Q: The target is the bacterial endoribonuclease YbeY: MIINVIKFEINQSALSSGQKISDLLAKKIATVISRKFNLKRTVRISVGFVRPAQMRELNKKYRRKNKPTDVLSFCLEEDDLLGEIVLCYSEIKQRTPSSSTVKNEVIKALVHGALHLFGFDHEKPRDAKIMLPLQEIIIKNL

The starting minibinder is: MDDRTHVVRVEAAAARRALEQGLEFYENGELSWAPATDLDGREVEVPAFLIELVFNARRDPDTGDVELRPRVNA

Modelled complex:
């Protein structure tokens, strides 16, 4: 049986080879999330990386915060395209705790952004009680 | 109209220029902004990569203008 899956379209040419998400890992992330949501159709998610100044511009424009952040999700819902996840590698690296790796935190940021595109949120405590445990389950199954 | 949701319109020529600029975002991470107009006629800007993503789906067949309403979370 063919299952409906997420297709990540990851543009990471701005990263060095050691910083990149491997094709195998991207497919694993897509599979784990796709099974969780029992998708009705295959969908696309575009992913890009920006520098801190560019992330600051986006964050200021759309969230009125004049500082960079680690991830922004742009929900578009156009045909099979859910939206764009924009990541800032250097912000993720700066925020990485000693108990983790930068690669693991990039994966967490990607999963976090994908959940937003599926309509999850965490600004209200009630919503966070759903989204954050789901995020942790997805991460554990990678 | 919802206060937190803003429809913007990009004129046809600007939308075509944004295609090239949006591809630069994916090729080398360069963020460019395209001029747009909100429903009140105010001049605003929108990231070129968003126009590139929706160009074929959101282009008005009569005018060539592109309309989009991005919603953003962190």
């Amino acid at each position: 049986m063919i299952i409906n899956v997420i297709k990540f379209e990851i543009n990471q040419s701005a990263l060095s080879s050691g910083q990149k998400i491997s094709d195998l890992l991207a497919k694993k992330i897509a599979t784990v999330i796709s099974r969780k949501f029992n998708l009705k159709r295959t969908v696309r998610i575009s992913v890009g990386f920006v520098r801190p100044a560019q992330m600051r511009e986006l964050n200021k424009k759309y969230r009125r915060k004049n500082k960079p952040t680690d991830v922004l999700s742009f929900c578009l819902e156009e045909d099979d395209l859910l939206g764009e996840i924009v990541l800032c590698y250097s912000e993720i690296k700066q925020r990485t705790p000693s108990s983790s790796t930068v690669k693991n935190e990039v994966i967490k940021a990607l999963v976090h952004g994908a959940l937003h595109l599926f309509g999850f949120d965490h600004e209200k405590p009630r919503d966070a009680k759903i989204m954050l445990p789901l995020q942790e389950i997805i991460i554990k199954n990678l | 109209m919802d206060d937190r949701t803003h429809v913007v319109r990009v004129e046809a020529a600007a939308a075509r220029r944004a295609l090239e600029q949006g591809l630069e975002f994916y090729e080398n991470g360069e963020l460019s902004w395209a001029p747009a107009t909100d429903l009140d006629g105010r001049e605003v800007e929108v990231p070129a990569f968003l126009i590139e993503l929706v160009f074929n789906a959101r282009r008005d067949p009569d005018t060539g203008d592109v309309e989009l309403r991005p919603r953003v979370n962190a």

A: All structures and outcomes here are predictions, with no measured affinity behind them.

Q: The binder's loop-closing ring of P47, on its third strand, rests against the target's L58 and Y62. What does P47D do?

A: It is predicted to be strongly deleterious, and no reliable binding mode emerges. Aspartate probably suffers from bringing a charge onto a hydrophobic patch.

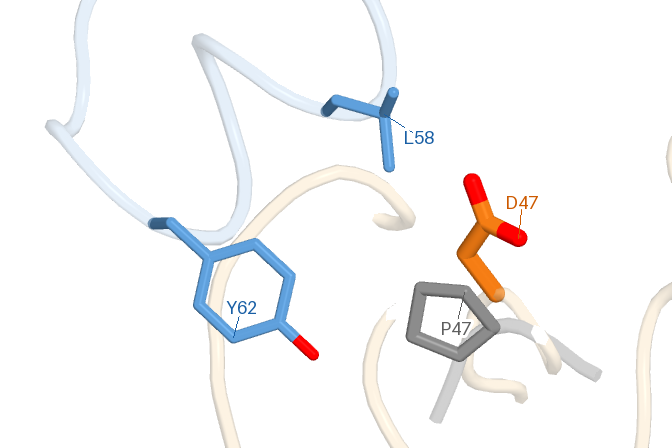
P47D is overlaid on the template's pose by target L58 and Y62, with the old side chain gray, the new one orange and target residues blue. Here and below, any dashes link polar atoms that lie close in one sampled model; some don't hold up in repeat predictions, and the text doesn't count them.

Q: What about L31E with V72T? The binder's loop residue L31 lies against target Q54, E57 and L58, and its V72, on the fourth strand, against target Y62, L72 and F74.

A: The pair is predicted to be highly deleterious, leaving the complex uncertain. Both mutations make nonpolar contacts more polar, and either could be responsible.

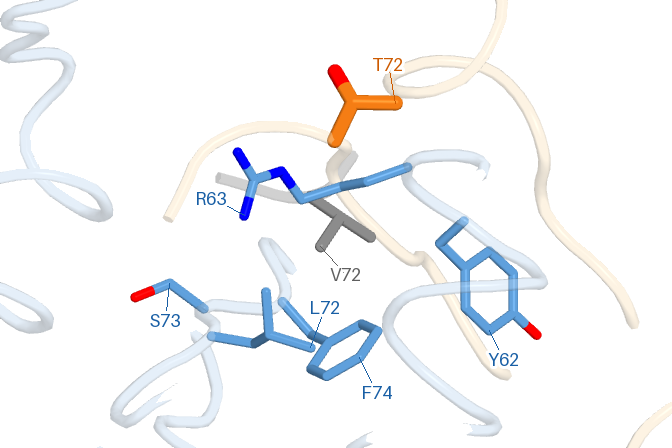
V72T is shown with target Y62, L72 and F74.

Q: F25, in the binder's first helix, touches target V50. The terminal A74 touches target R63 and hydrogen-bonds through its backbone to target H122. How does F25L with A74G fare?

A: The prediction is strongly deleterious, with no dependable placement. Both side chains shrink and glycine loosens the tail, so lost packing is a plausible cause.

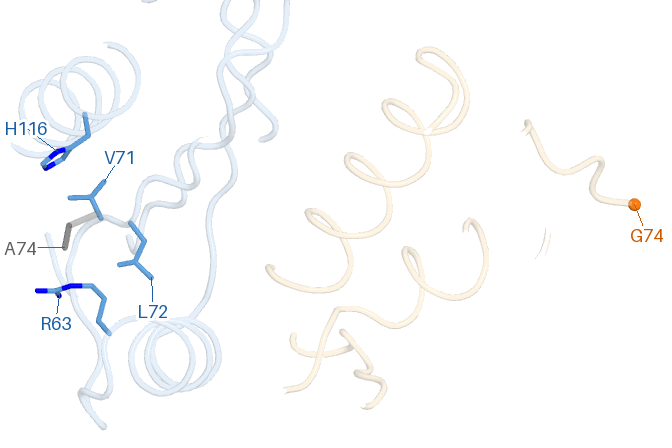
A74G is overlaid on the template's pose near target R63 and H116.

Q: Next come Y26F, F49Y and V72M. The binder's Y26, in the first helix, contacts target N11 and hydrogen-bonds to S46 and E84. Its F49, in the second helix, sits against target L58, F74, E84 and V86, while V72 meets the target's aromatic Y62 and F74.

A: Together they are predicted to be severely deleterious, and the docking becomes unreliable. A hydroxyl added to a largely nonpolar site or a longer side chain at 72 might fit poorly, but the effects cannot be separated.

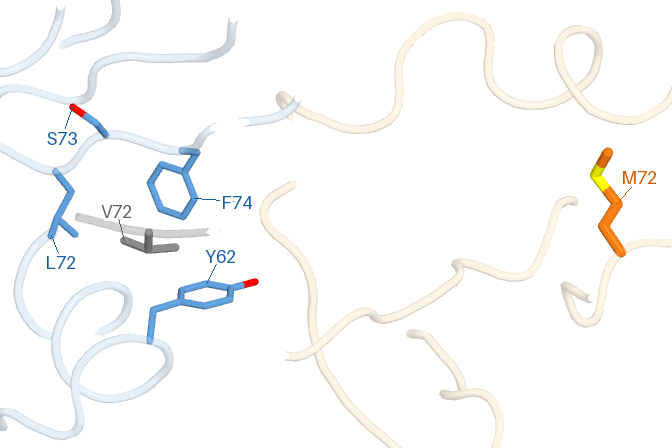
V72M is overlaid on the template's pose beside target Y62, L72 and F74.

Q: The binder's N73 pairs its backbone with target S73 and leans on target H116. What happens with N73S?

A: This is predicted to be neutral, so the template stays. Serine keeps both interactions, although binder R71 loses its salt bridge to target E77. Strand pairing uses main-chain atoms, which may explain the tolerance.

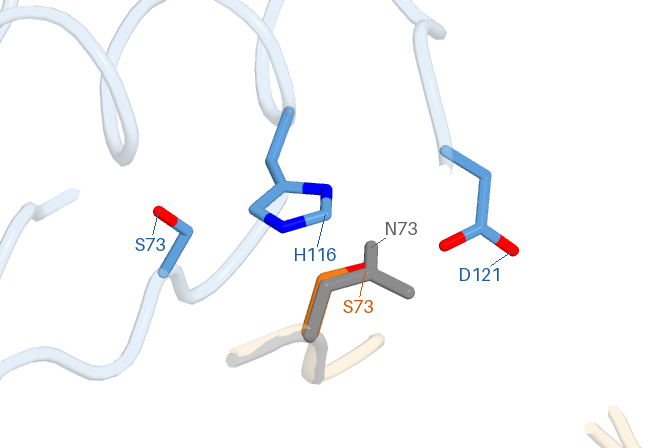
N73S appears with target S73, H116 and D121.

Q: And N73Q at that position, with E27Y and E30Q? The backbone of binder E27 hydrogen-bonds to target S13, and the loop residue E30 forms a salt bridge with target R51.

A: A large deleterious effect is predicted, with no trustworthy pose. Neutralizing E30 would remove its charge pairing, though either other mutation could matter too.

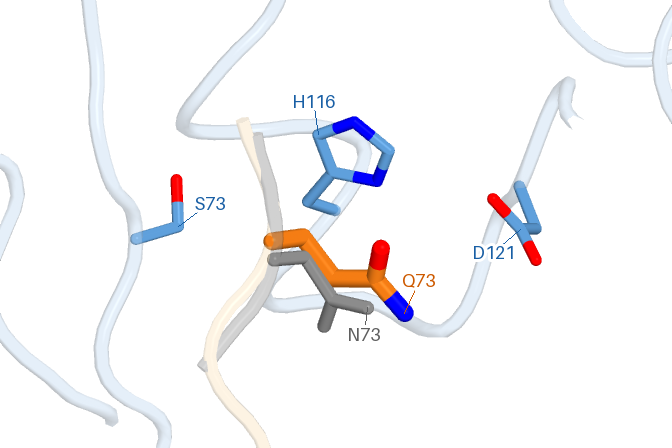
N73Q appears with target S73, H116 and D121.

Q: Y26N with E30N changes the binder's tyrosine by target N11, S46 and E84, and its glutamate facing target R51. What follows?

A: This variant is predicted to be strongly deleterious and finds no convincing position. Asparagine is shorter than either residue and cannot form the salt bridge, which may contribute.

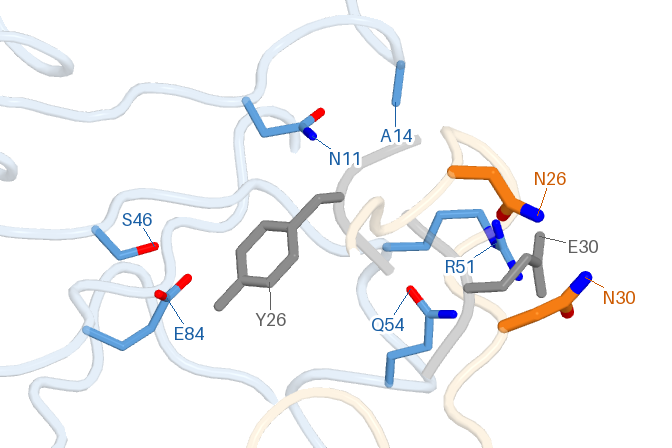
Y26N and E30N are overlaid on the template's pose near target N11, S46, R51 and E84.

Q: In the binder's second helix, L50 contacts target F74 and L76. P70, on the fourth strand, only grazes target Y62, C75 and L76. What of L50I with P70Q?

A: They are predicted to be heavily deleterious, and the binding mode is unresolved. Isoleucine branches nearer the backbone and glutamine is polar, so either might disturb this hydrophobic region.

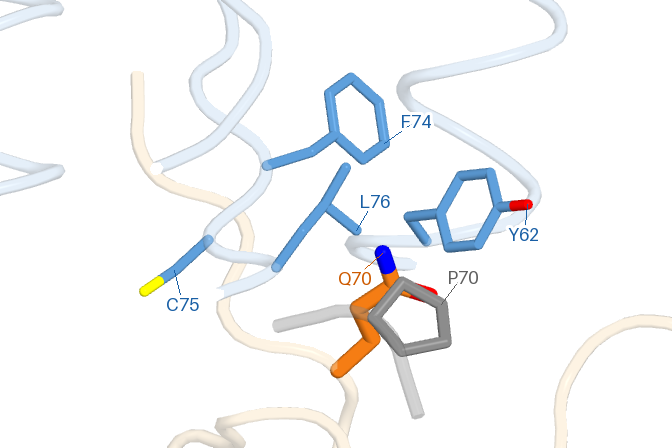
P70Q is shown among target Y62, F74, C75 and L76.

Q: What does Y26K do alone, replacing the binder's tyrosine that touches target N11 and hydrogen-bonds to S46 and E84?

A: It is predicted to be strongly beneficial and becomes the template. Lysine lies against target N11 and makes a backbone hydrogen bond there, while the bonds to S46 and E84 disappear. A positive charge near the acidic E84 may help, but no steady salt bridge appears, so the contacts do not explain the gain well.

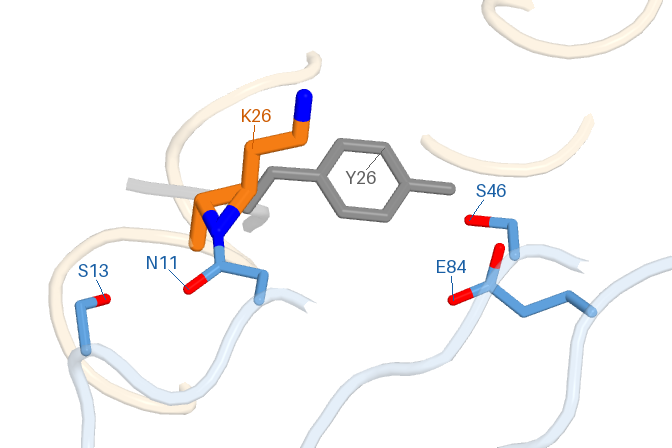
Y26K is shown with target N11, S46 and E84.

Q: In the binder's loop, G29 brushes target F49, V50 and Q54, and L31 rests on target Q54 and L58. How do G29Y and L31F fare?

A: The combination is predicted to be very deleterious, with no credible docking. The rings may crowd the loop, or its turn may need glycine's flexibility.

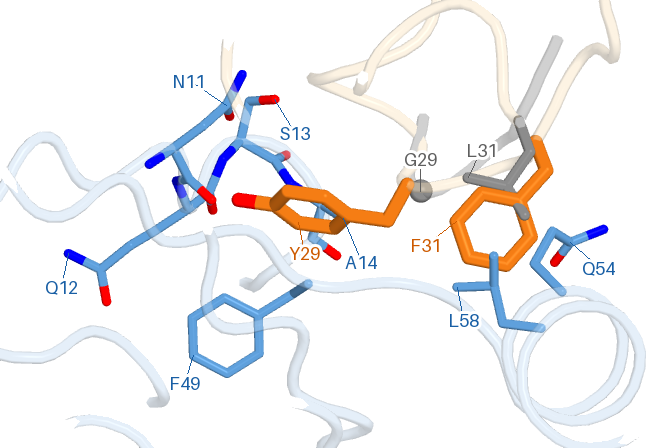
G29Y and L31F are overlaid on the template's pose near target F49, Q54 and L58.

Q: The binder's V54, in the second helix, touches target L76 and E78. What about V54A?

A: That is predicted to be deleterious. Alanine keeps no lasting contact with the target, presumably because it is too short.

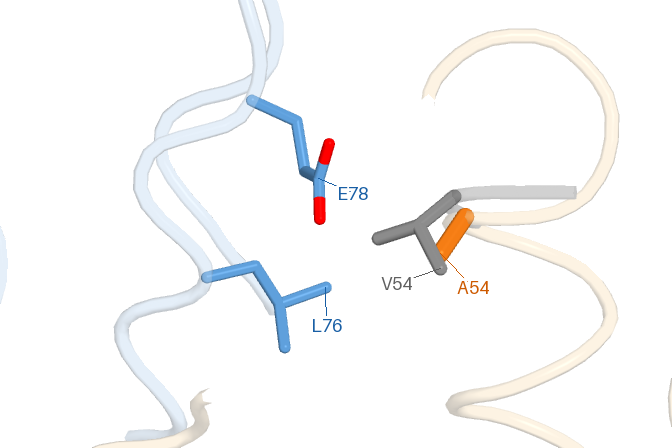
V54A is shown beside target L76 and E78.

Q: Suppose V54A comes with A57S and R69L. Beyond the valine's contacts with target L76 and E78, binder A57 skims target E78, and binder R69, on the fourth strand, skims target C75.

A: Here the predicted effect is strongly deleterious. Neither A54 nor S57 holds a contact, and L69 only brushes target C75 and E77. Binder K26 gains a hydrogen bond to target S46 and a salt bridge to E84, without rescuing the variant. Losing a positive charge near target E77 may add to the cost.

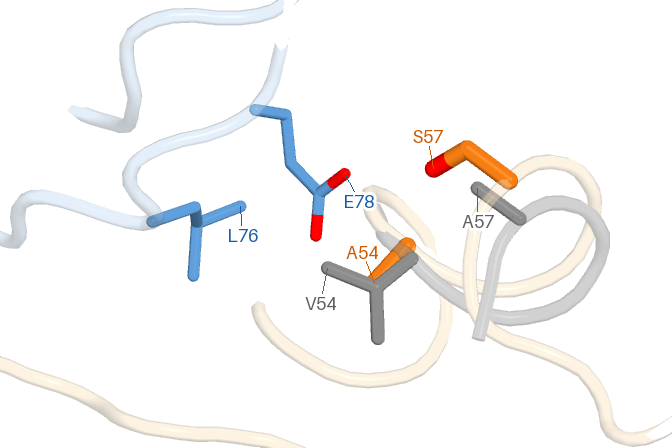
V54A and A57S are shown beside target L76 and E78.

Q: What about A57S alone, where the binder's alanine just reaches target E78?

A: It is predicted to be deleterious. Serine touches E78 just as faintly, so the contacts offer no explanation. Its weaker preference for helices might play a part.

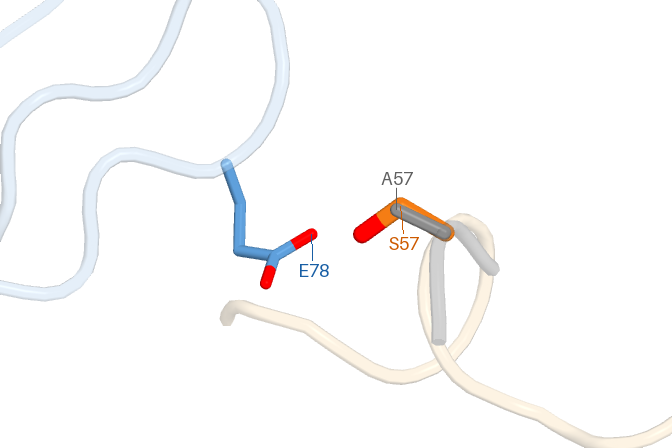
A57S is shown with target E78.

Q: How does P47L do, in place of the binder's proline against target L58 and Y62?

A: Leucine is predicted to be strongly deleterious, leaving no well-defined complex. Since both a charged and a hydrophobic replacement fare badly, proline's compact shape or backbone restraint probably matters, beyond being nonpolar.

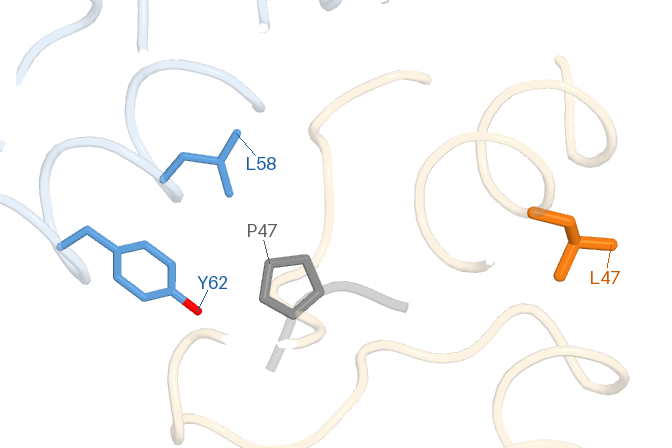
P47L is overlaid on the template's pose by target L58 and Y62.

Q: Now V54A and A57S come with P70F. Binder V54 touches target L76 and E78, A57 grazes E78, and P70 lightly meets target Y62, F74, C75 and L76. What results?

A: This variant is predicted to be beneficial, and all three mutations enter the template. F70 settles against target Y62, F74 and L76, S57 hydrogen-bonds to target E78, and A54 just grazes it. Binder W33 gains contact with target Y62, while binder L50 loses L76. The other two mutations are each deleterious alone, so the ring filling a hydrophobic patch is the likeliest cause, though no variant isolates it.

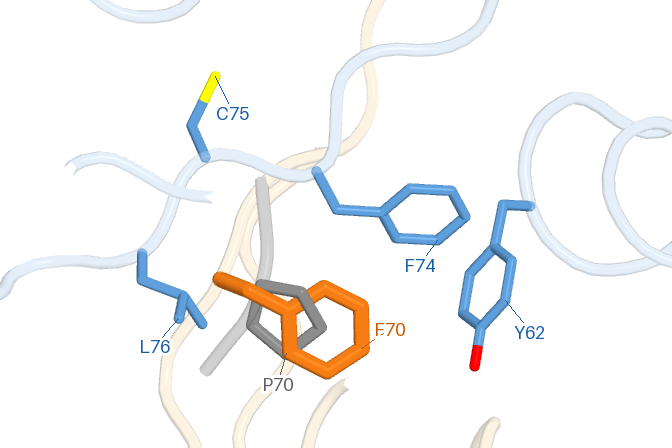
P70F is shown among target Y62, F74, C75 and L76.

Q: What about E27R with E67P? Binder E27 makes a backbone hydrogen bond to target S13, and E67, on the fourth strand, has no stable target contact.

A: The pair is predicted to be beneficial and is carried forward. R27 keeps the backbone bond and P67 stays clear of the target, so these contacts do not account for the gain. A less negative charge or a stiffer backbone could contribute.

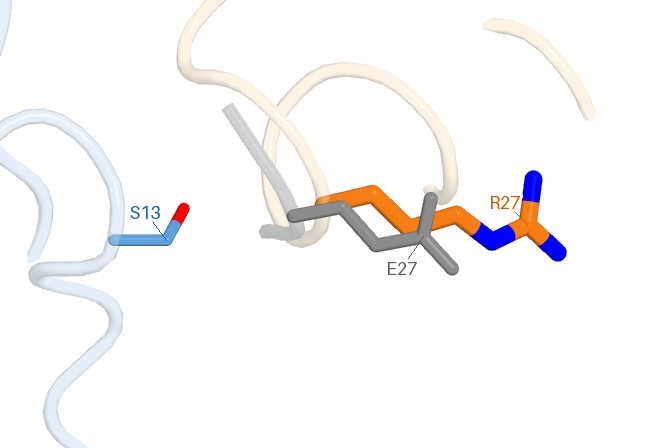
E27R is shown with target S13.

Q: In this template, binder S57 no longer holds a steady contact with the target. What does S57A do?

A: The reversal is predicted to be neutral, and the template keeps serine. Alanine makes no lasting contact either, while binder F25 gains one with target G48. The serine's earlier bond to target E78 therefore seems dispensable.

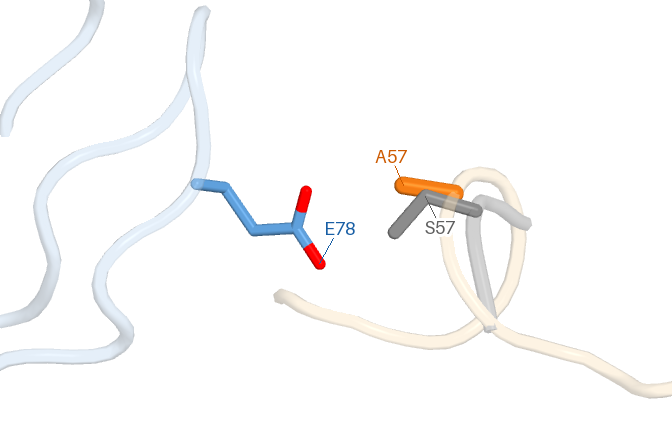
S57A is shown with target E78.

Q: Which design is best overall?

A: The template carrying Y26K, E27R, V54A, A57S, E67P and P70F is predicted to be far better than the start, with a confidently modelled interface. Its sequence is: MDDRTHVVRVEAAAARRALEQGLEFKRNGELSWAPATDLDGREVEVPAFLIELAFNSRRDPDTGDVPLRFRVNA

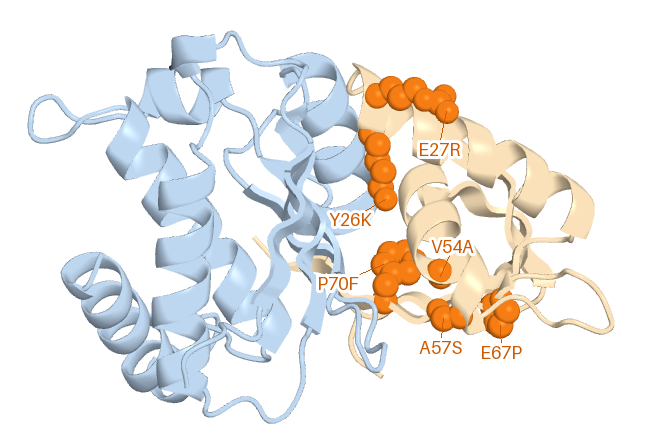
The final complex shows the target in pale blue, the binder in pale orange and the changed side chains as orange spheres.

Q: What does this target want from a binder?

A: The predictions favor hydrophobic cover for the target's L58, Y62, F74 and L76. The binder supplies it with L31, W33, P47, F49, L50, L53, V72 and an aromatic ring at 70. Alongside, binder residues 71 and 73 pair their backbones with target C75 and S73, and position 73 accepts asparagine or serine.

Around that core, the predictions favor lysine over tyrosine at binder position 26, beside target N11. The best design also pairs binder E30 with target R51, and binder R4, R58 and R69 with target D121, E78 and E77, though none of these bridges is tested alone.

The clearest thing to avoid is replacing the binder's P47. Shrinking V54 is disfavored on its own, and appears in an improved design only alongside F70. Polar residues in the hydrophobic core, bulky rings at 29 and 31, and loss of the charge at 30 also look risky, although that evidence comes from combined mutations.